Mutating a nanobody against ribosomal protein L11 methyltransferase

A surface that mixes hydrophobic side chains with exposed backbone and acidic groups poses a chemical problem: a binder must cover the greasy parts while replacing the water it strips from the polar ones. The surface here belonged to ribosomal protein L11 methyltransferase from Leeuwenhoekiella, possibly a single domain of it, and the binder was a nanobody. All structures and binding outcomes were estimated by computation, and none was measured.

Target sequence: MLLLILPNAEVFKTLEARVAALLIPSEFKIDEALKAPILLDDGKELCGEAKINTYLDSLENFTKQWYACRCDMFP

Starting nanobody: EVQLLESGGGLVQAGDSLRLSCAASGRTSSRYPMGWFRQAPGKEREFVAAISWSGGNTYYADSVKGRFTISRDNAKNTVYLQMNSLKPEDTAIYYCAALKGSYYPYYSGLSLVEYWGQGTQVTVSS

Residues are numbered sequentially along each chain, without an antibody numbering scheme. In the starting model, the nanobody's first binding loop, CDR1, lay along target residues Leu23 to Phe28. CDR2 met target Ala20 and Ala21 and reached Tyr67, while CDR3 covered a helical face bearing target Leu59, Phe62 and Trp66. Each mutant was compared with the parent sequence, meaning the best design up to that point.

Mutant 1. Changing proline 33 to tryptophan in CDR1 and leucine 99 to valine in CDR3 was predicted to be severely damaging. Binder Pro33 had nestled against target Leu23, Ile24 and Pro25, whereas binder Leu99 only grazed the target. The mutant could not be placed reliably. A large indole may not fit where the compact proline ring sat, although the two mutations were not separated.

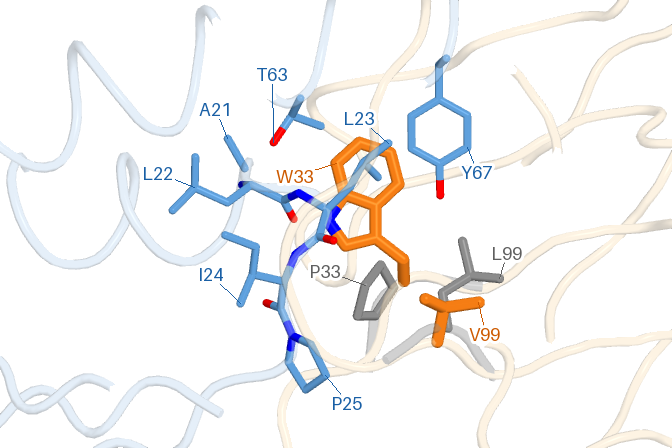
Proline 33 to tryptophan and leucine 99 to valine, overlaid on the parent pose near target Leu23, Ile24, Pro25 and Tyr67, with old side chains gray, new ones orange and target residues blue. Throughout, dashed lines are the polar contacts of just the one model drawn; the text goes by what most predictions agree on, which may be fewer bonds.

Mutant 2. Proline 105 to phenylalanine with leucine 112 to lysine, both in CDR3, was predicted to be tolerated. Binder Pro105 had rested on target Phe62 and Trp66, and binder Leu112 on target Tyr67 and Met73. The new phenylalanine found no stable partner, and the lysine merely brushed target Phe74. The contacts did not explain why these losses cost so little, and the parent sequence stayed.

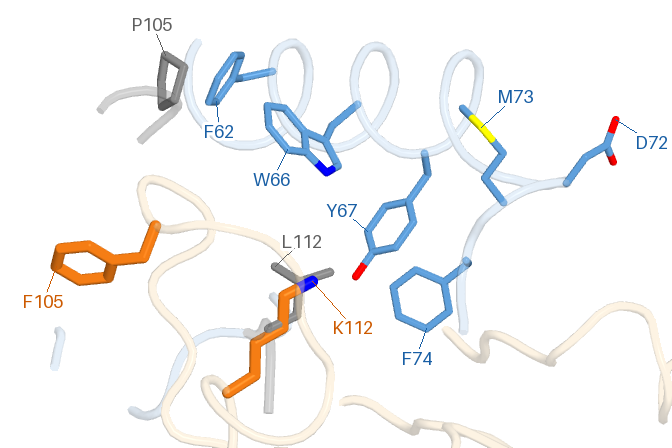
Proline 105 to phenylalanine and leucine 112 to lysine, near target Phe62, Trp66, Tyr67, Met73 and Phe74.

Mutant 3. Arginine 31 to lysine in CDR1 was predicted to impair binding. The lysine kept the backbone hydrogen bond to target Ser26 and the packing on target Phe28, but lost the salt bridge to target Glu16. A new hydrogen bond from binder Ser29 to target Glu27 did not compensate. Positive charge alone seemed insufficient, perhaps because arginine reaches farther and offers a carboxylate a broader set of donors.

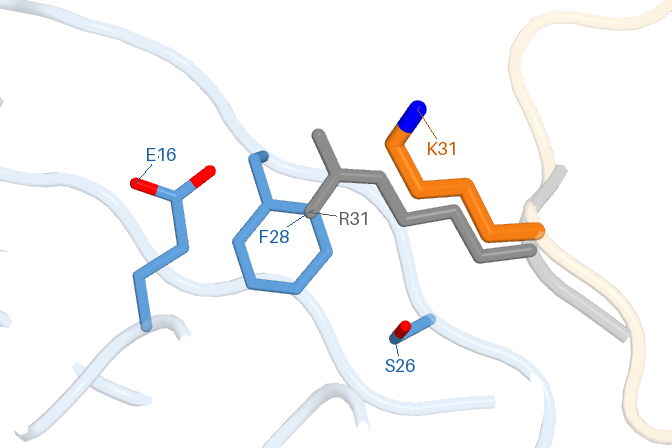
Arginine 31 to lysine, with target Glu16, Ser26 and Phe28.

Mutant 4. Tyrosine 107 to tryptophan in CDR3 was predicted to be advantageous. The tyrosine had made no lasting contact, whereas the tryptophan packed against target Trp66, and binder Tyr103 also settled against target Asp41. The larger ring plausibly reached aromatic surface that the smaller one had left uncovered. This mutant became the parent sequence.

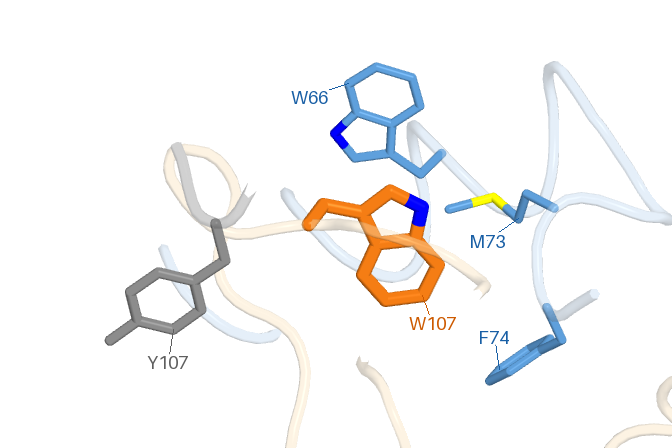
Tyrosine 107 to tryptophan, with the earlier binder overlaid on the mutant's pose, near target Trp66, Met73 and Phe74.

Mutant 5. Serine 30 to alanine in CDR1 was predicted to be harmless. Alanine still touched target Met1 but, lacking a hydroxyl, gave up the hydrogen bond and packing with target Glu27. Binder Trp107 also left target Trp66. The hydrogen bond was apparently worth little, as is common when water can take over a donor's role. The parent sequence was retained.

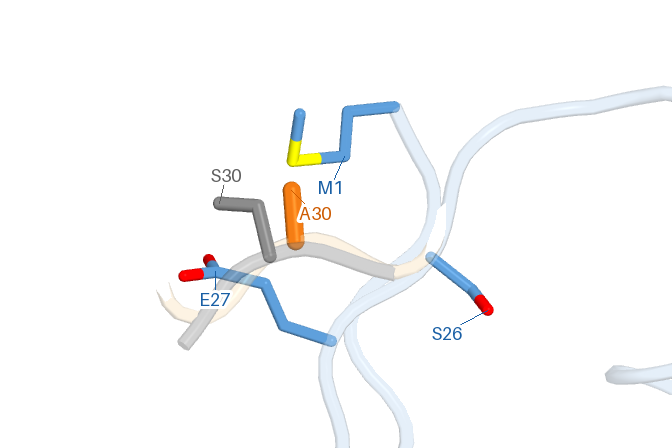
Serine 30 to alanine, with target Met1, Ser26 and Glu27.

Mutant 6. The calculation strongly disfavored tyrosine 32 to phenylalanine combined with proline 33 to phenylalanine. In the parent sequence, binder Tyr32 lay on target Met1 and Pro25, and binder Pro33 on target Leu23 to Pro25. No credible binding arrangement emerged. As in mutant 1, an aromatic ring at position 33 may have caused crowding, though the missing tyrosine hydroxyl could also have mattered.

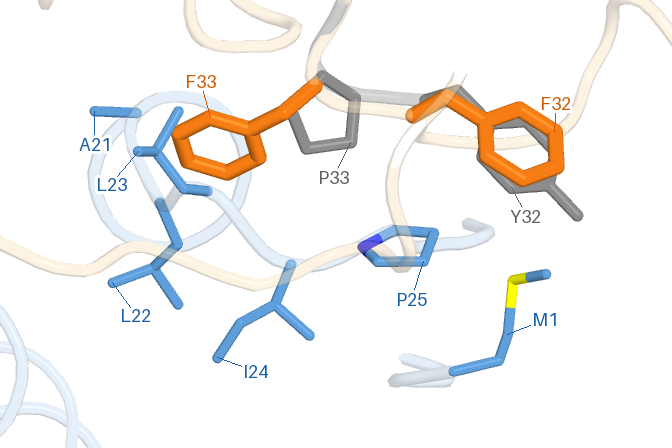
Tyrosine 32 to phenylalanine and proline 33 to phenylalanine, overlaid on the parent pose near target Met1 and Leu23 to Pro25.

Mutant 7. Serine 54 to isoleucine in CDR2 was predicted to diminish binding. Binder Ser54 had held the backbone of target Ala20 through both its own backbone and its hydroxyl. Isoleucine preserved the backbone pairing and added packing on target Ala17, but could not supply the side-chain hydrogen bond. Near the end of a helix, where backbone carbonyls often lack partners, that bond was probably worth more than extra hydrophobic contact.

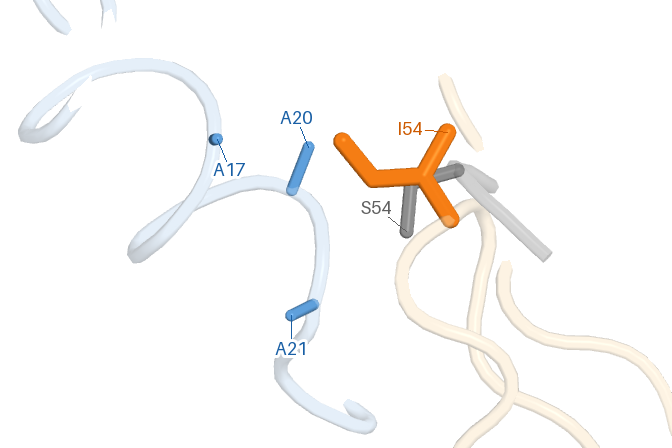
Serine 54 to isoleucine, with target Ala17, Ala20 and Ala21.

Mutant 8. Serine 54 to phenylalanine plus tyrosine 59 to phenylalanine, both in CDR2, was predicted to be harmful. Binder Phe54 behaved like the isoleucine, reaching target Ala17 but losing the side-chain bond to target Ala20. Binder Phe59 still packed on target Leu23 and Tyr67, as the tyrosine had. Position 54 was therefore the likelier cause.

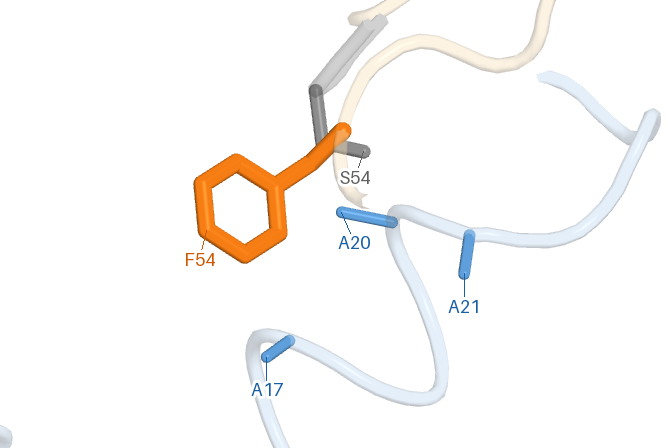
Serine 54 to phenylalanine, with target Ala17, Ala20 and Ala21.

Mutant 9. Tyrosine 32 to lysine together with proline 33 to isoleucine was predicted to impair binding greatly. These CDR1 residues had covered target Met1 and Leu23 to Pro25, and without them the model gave no dependable complex. Lysine put a charge where an aromatic ring had met nonpolar surface, while isoleucine removed proline's backbone constraint. Either could have disturbed the fit.

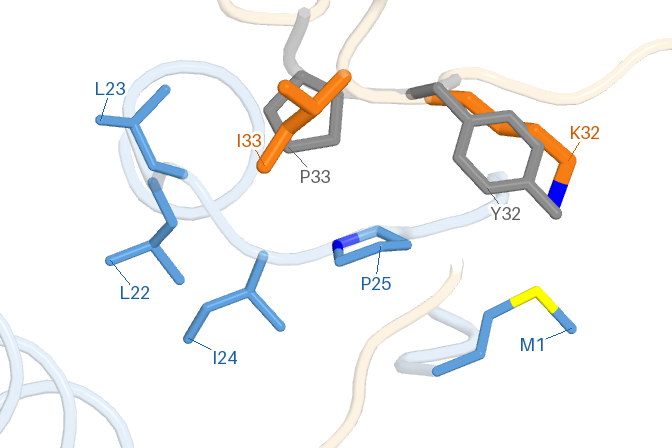
Tyrosine 32 to lysine and proline 33 to isoleucine, with target Met1 and Leu23 to Pro25.

Mutant 10. Serine 29 to asparagine in CDR1 with tyrosine 59 to asparagine in CDR2 was disfavored by the calculation. Position 29 remained in faint contact with target Ser26 and Glu27. Binder Asn59, however, lost the tyrosine's packing on target Leu23 and hardly reached target Tyr67. Binder Asn57 moved onto target Leu23, ceding its hydrogen bond with the target Ala21 backbone to binder Ser52. A small amide seemed a poor substitute for a ring on this hydrophobic patch.

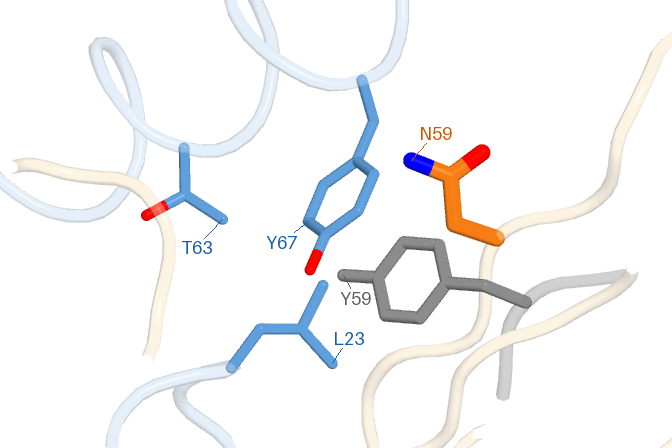
Tyrosine 59 to asparagine, with target Leu23, Thr63 and Tyr67.

Mutant 11. Serine 30 to tyrosine with tyrosine 59 to alanine was predicted to be highly damaging. The mutations added bulk where the serine had met target Met1 and Glu27, and removed the ring that had spanned target Leu23 and Tyr67. The mutant's placement was too uncertain to read contacts from, so crowding at one site and a gap at the other both remained possible.

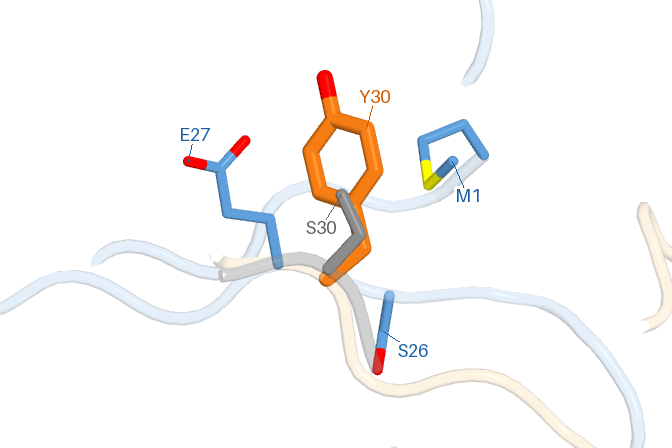
Serine 30 to tyrosine, with target Met1, Ser26 and Glu27.

Mutant 12. Serine 30 to alanine, now paired with glycine 56 to aspartate in CDR2, was predicted to improve binding. As before, binder Ala30 kept target Met1 and released target Glu27, and binder Trp107 lost its contact with target Trp66. Because the alanine alone had been neutral, the gain pointed to binder Asp56, at least in this pairing. It only skimmed target Ala21, where the glycine had made no consistent contact, so the contacts left the benefit unexplained. Both mutations entered the parent sequence.

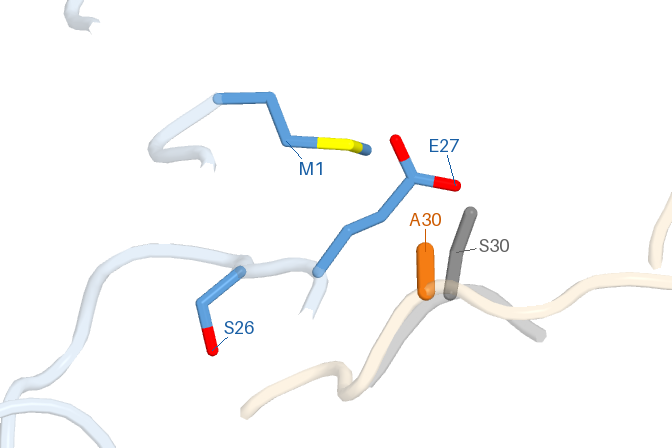
Serine 30 to alanine, with target Met1, Ser26 and Glu27.

Mutant 13. Tyrosine 59 to histidine with leucine 99 to isoleucine was predicted to diminish binding. Binder His59 still packed on target Leu23 and Tyr67, and binder Ile99 stayed marginal, near target Pro25 and Tyr67. Binder Ser52 gained a hydrogen bond to the target Ala21 backbone, and binder Asn57 reached target Leu23. No lost contact accounted for the result, though the smaller, more polar imidazole may have covered the patch less well.

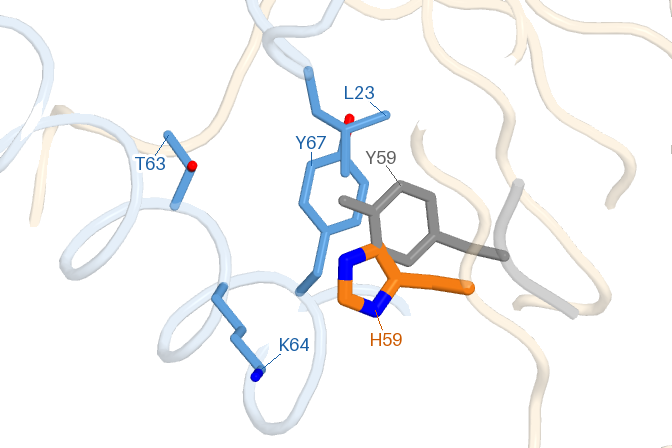
Tyrosine 59 to histidine, with target Leu23, Thr63, Lys64 and Tyr67.

Mutant 14. The calculation disfavored serine 54 to arginine combined with serine 111 to threonine in CDR3. Binder Arg54 lay against target Ala17 and Ala20 but lacked the serine's side-chain hydrogen bond, and neither residue at position 111 engaged the target steadily. A salt bridge appeared between binder Asp62 and target Arg70, yet apparently did not offset the loss at position 54.

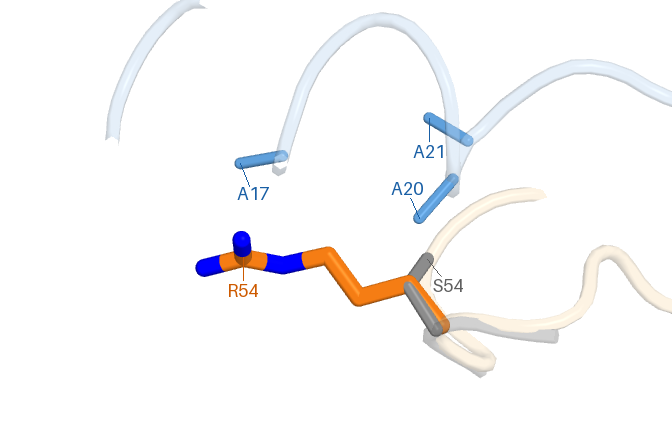
Serine 54 to arginine, with target Ala17, Ala20 and Ala21.

Mutant 15. Arginine 31 to glutamine with serine 54 to threonine was predicted to be very harmful. Neutral binder Gln31 kept its contacts with target Ser26 and Phe28 but formed no salt bridge to target Glu16. Binder Thr54 packed on target Ala20 and Ala21 and kept the backbone pairing, yet its hydroxyl did not reproduce serine's bond, perhaps because the added methyl restricted its orientation. The two polar losses may have added together.

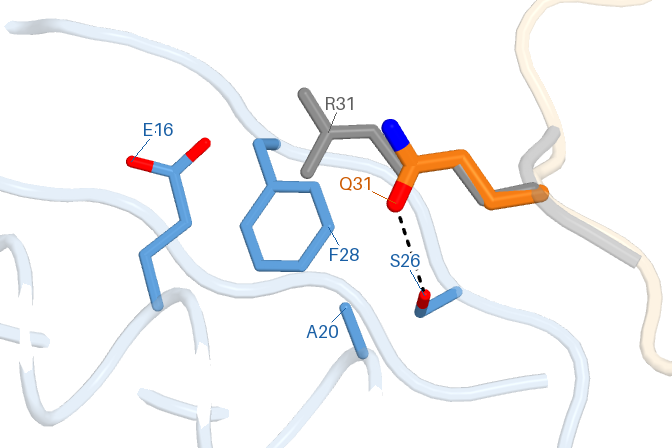
Arginine 31 to glutamine, with target Glu16, Ala20, Ser26 and Phe28.

Mutant 16. Serine 102 to asparagine with serine 111 to methionine, both in CDR3, was predicted to boost binding substantially. Binder Asn102, like the serine, touched the target only lightly, but binder Met111 packed on target Leu23 and Trp66 from a previously idle position. Binder Phe47, Ala50 and Tyr59 also gained packing on target Trp66, Leu23 and Thr63, respectively. The flexible, nonpolar methionine plausibly filled a gap between the target's loop and helix, although it was never tested alone. Both mutations were carried into the parent sequence.

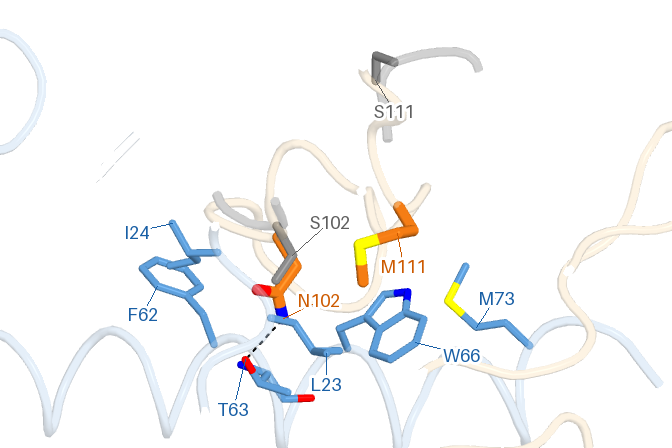
Serine 102 to asparagine and serine 111 to methionine, with target Leu23, Ile24, Phe62, Thr63 and Trp66.

Mutant 17. Serine 52 to methionine plus serine 54 to phenylalanine was predicted to diminish binding sharply. These small CDR2 residues had fitted against target Ala21 and Ala20, respectively, and the mutant yielded no trustworthy pose. Enlarging both probably left too little room for the loop to approach the target backbone, besides removing the hydroxyl at position 54.

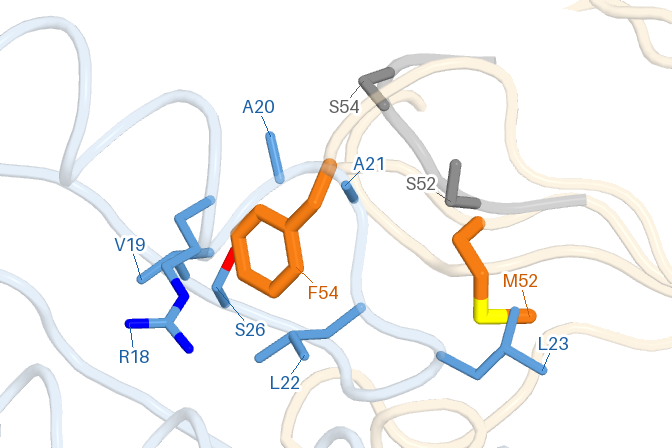
Serine 52 to methionine and serine 54 to phenylalanine, overlaid on the parent pose near target Ala20, Ala21 and Leu23.

Mutant 18. Returning aspartate 56 to glycine while changing tyrosine 59 to aspartate was strongly disfavored by the calculation. Binder Tyr59 had packed on target Leu23, Thr63, Trp66 and Tyr67, whereas the aspartate only grazed target Lys64 and Tyr67. Binder Gly56 lost the light touch on target Ala21. The nanobody shifted, pulling binder Phe47 off target Trp66 and binder Ala50 off target Leu23, and breaking binder Asn57's hydrogen bond to target Ala21. A short, charged group likely suited this patch poorly, though undoing the earlier gain at position 56 may have contributed.

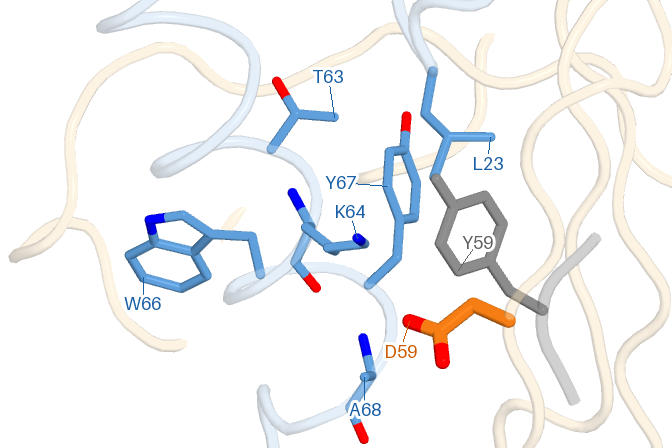
Tyrosine 59 to aspartate, with target Leu23, Thr63, Lys64, Trp66 and Tyr67.

Mutant 19. Serine 54 to arginine with lysine 100 to arginine in CDR3 was predicted to be severely damaging. Binder Arg54 again traded the side-chain bond to target Ala20 for packing on target Ala17, while position 100 stayed peripheral, near target Pro25. The nanobody changed position, losing the packing of binder Phe47 on target Trp66 and binder Ala50 on target Leu23, along with binder Tyr60's backbone hydrogen bond to target Tyr67. Some new packing formed, but this displacement may explain the size of the penalty.

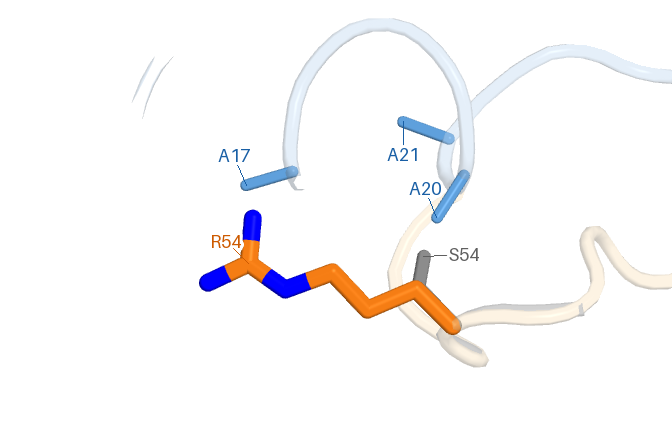
Serine 54 to arginine, with target Ala17, Ala20 and Ala21.

The best design was mutant 16, which had a confidently modelled interface and was predicted to bind far better than the starting nanobody. It carried serine 30 to alanine, glycine 56 to aspartate, serine 102 to asparagine, tyrosine 107 to tryptophan and serine 111 to methionine.

Final nanobody: EVQLLESGGGLVQAGDSLRLSCAASGRTSARYPMGWFRQAPGKEREFVAAISWSGDNTYYADSVKGRFTISRDNAKNTVYLQMNSLKPEDTAIYYCAALKGNYYPYWSGLMLVEYWGQGTQVTVSS

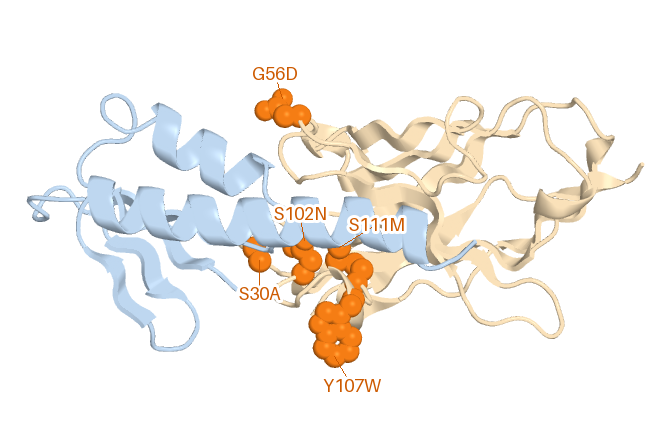
The whole final complex, with the target pale blue, the binder pale orange and side chains that differ from the start as orange spheres.

For this target, the predictions favor precise polar contacts beside a well-filled hydrophobic center. On the polar side, they favor arginine at binder position 31 to reach target Glu16, and serine at binder position 54 to bond with the target Ala20 backbone. Even lysine at 31 and threonine at 54 failed to reproduce those bonds. Binder position 30, by contrast, can do without its hydroxyl.

In the center, the predictions favor covering target Leu23, Trp66 and Tyr67 with a large aromatic ring at binder position 59 and a flexible nonpolar chain at 111, where methionine arrived together with Asn102. They also support keeping binder Tyr32 and the compact Pro33 against target Leu23 to Pro25, although that evidence came only from paired mutations. Binder Tyr103 packed on target Ile24 and Leu59 and bonded to target Asp41 in the final model, but was never varied. Binder Asp56 and Trp107 were favored too, though neither held a firm contact in that model. The changes to avoid, on these predictions, are bulk at binder positions 33, 52 and 54, small or polar replacements at 59, and any exchange that gives up the bonds to target Glu16 or Ala20.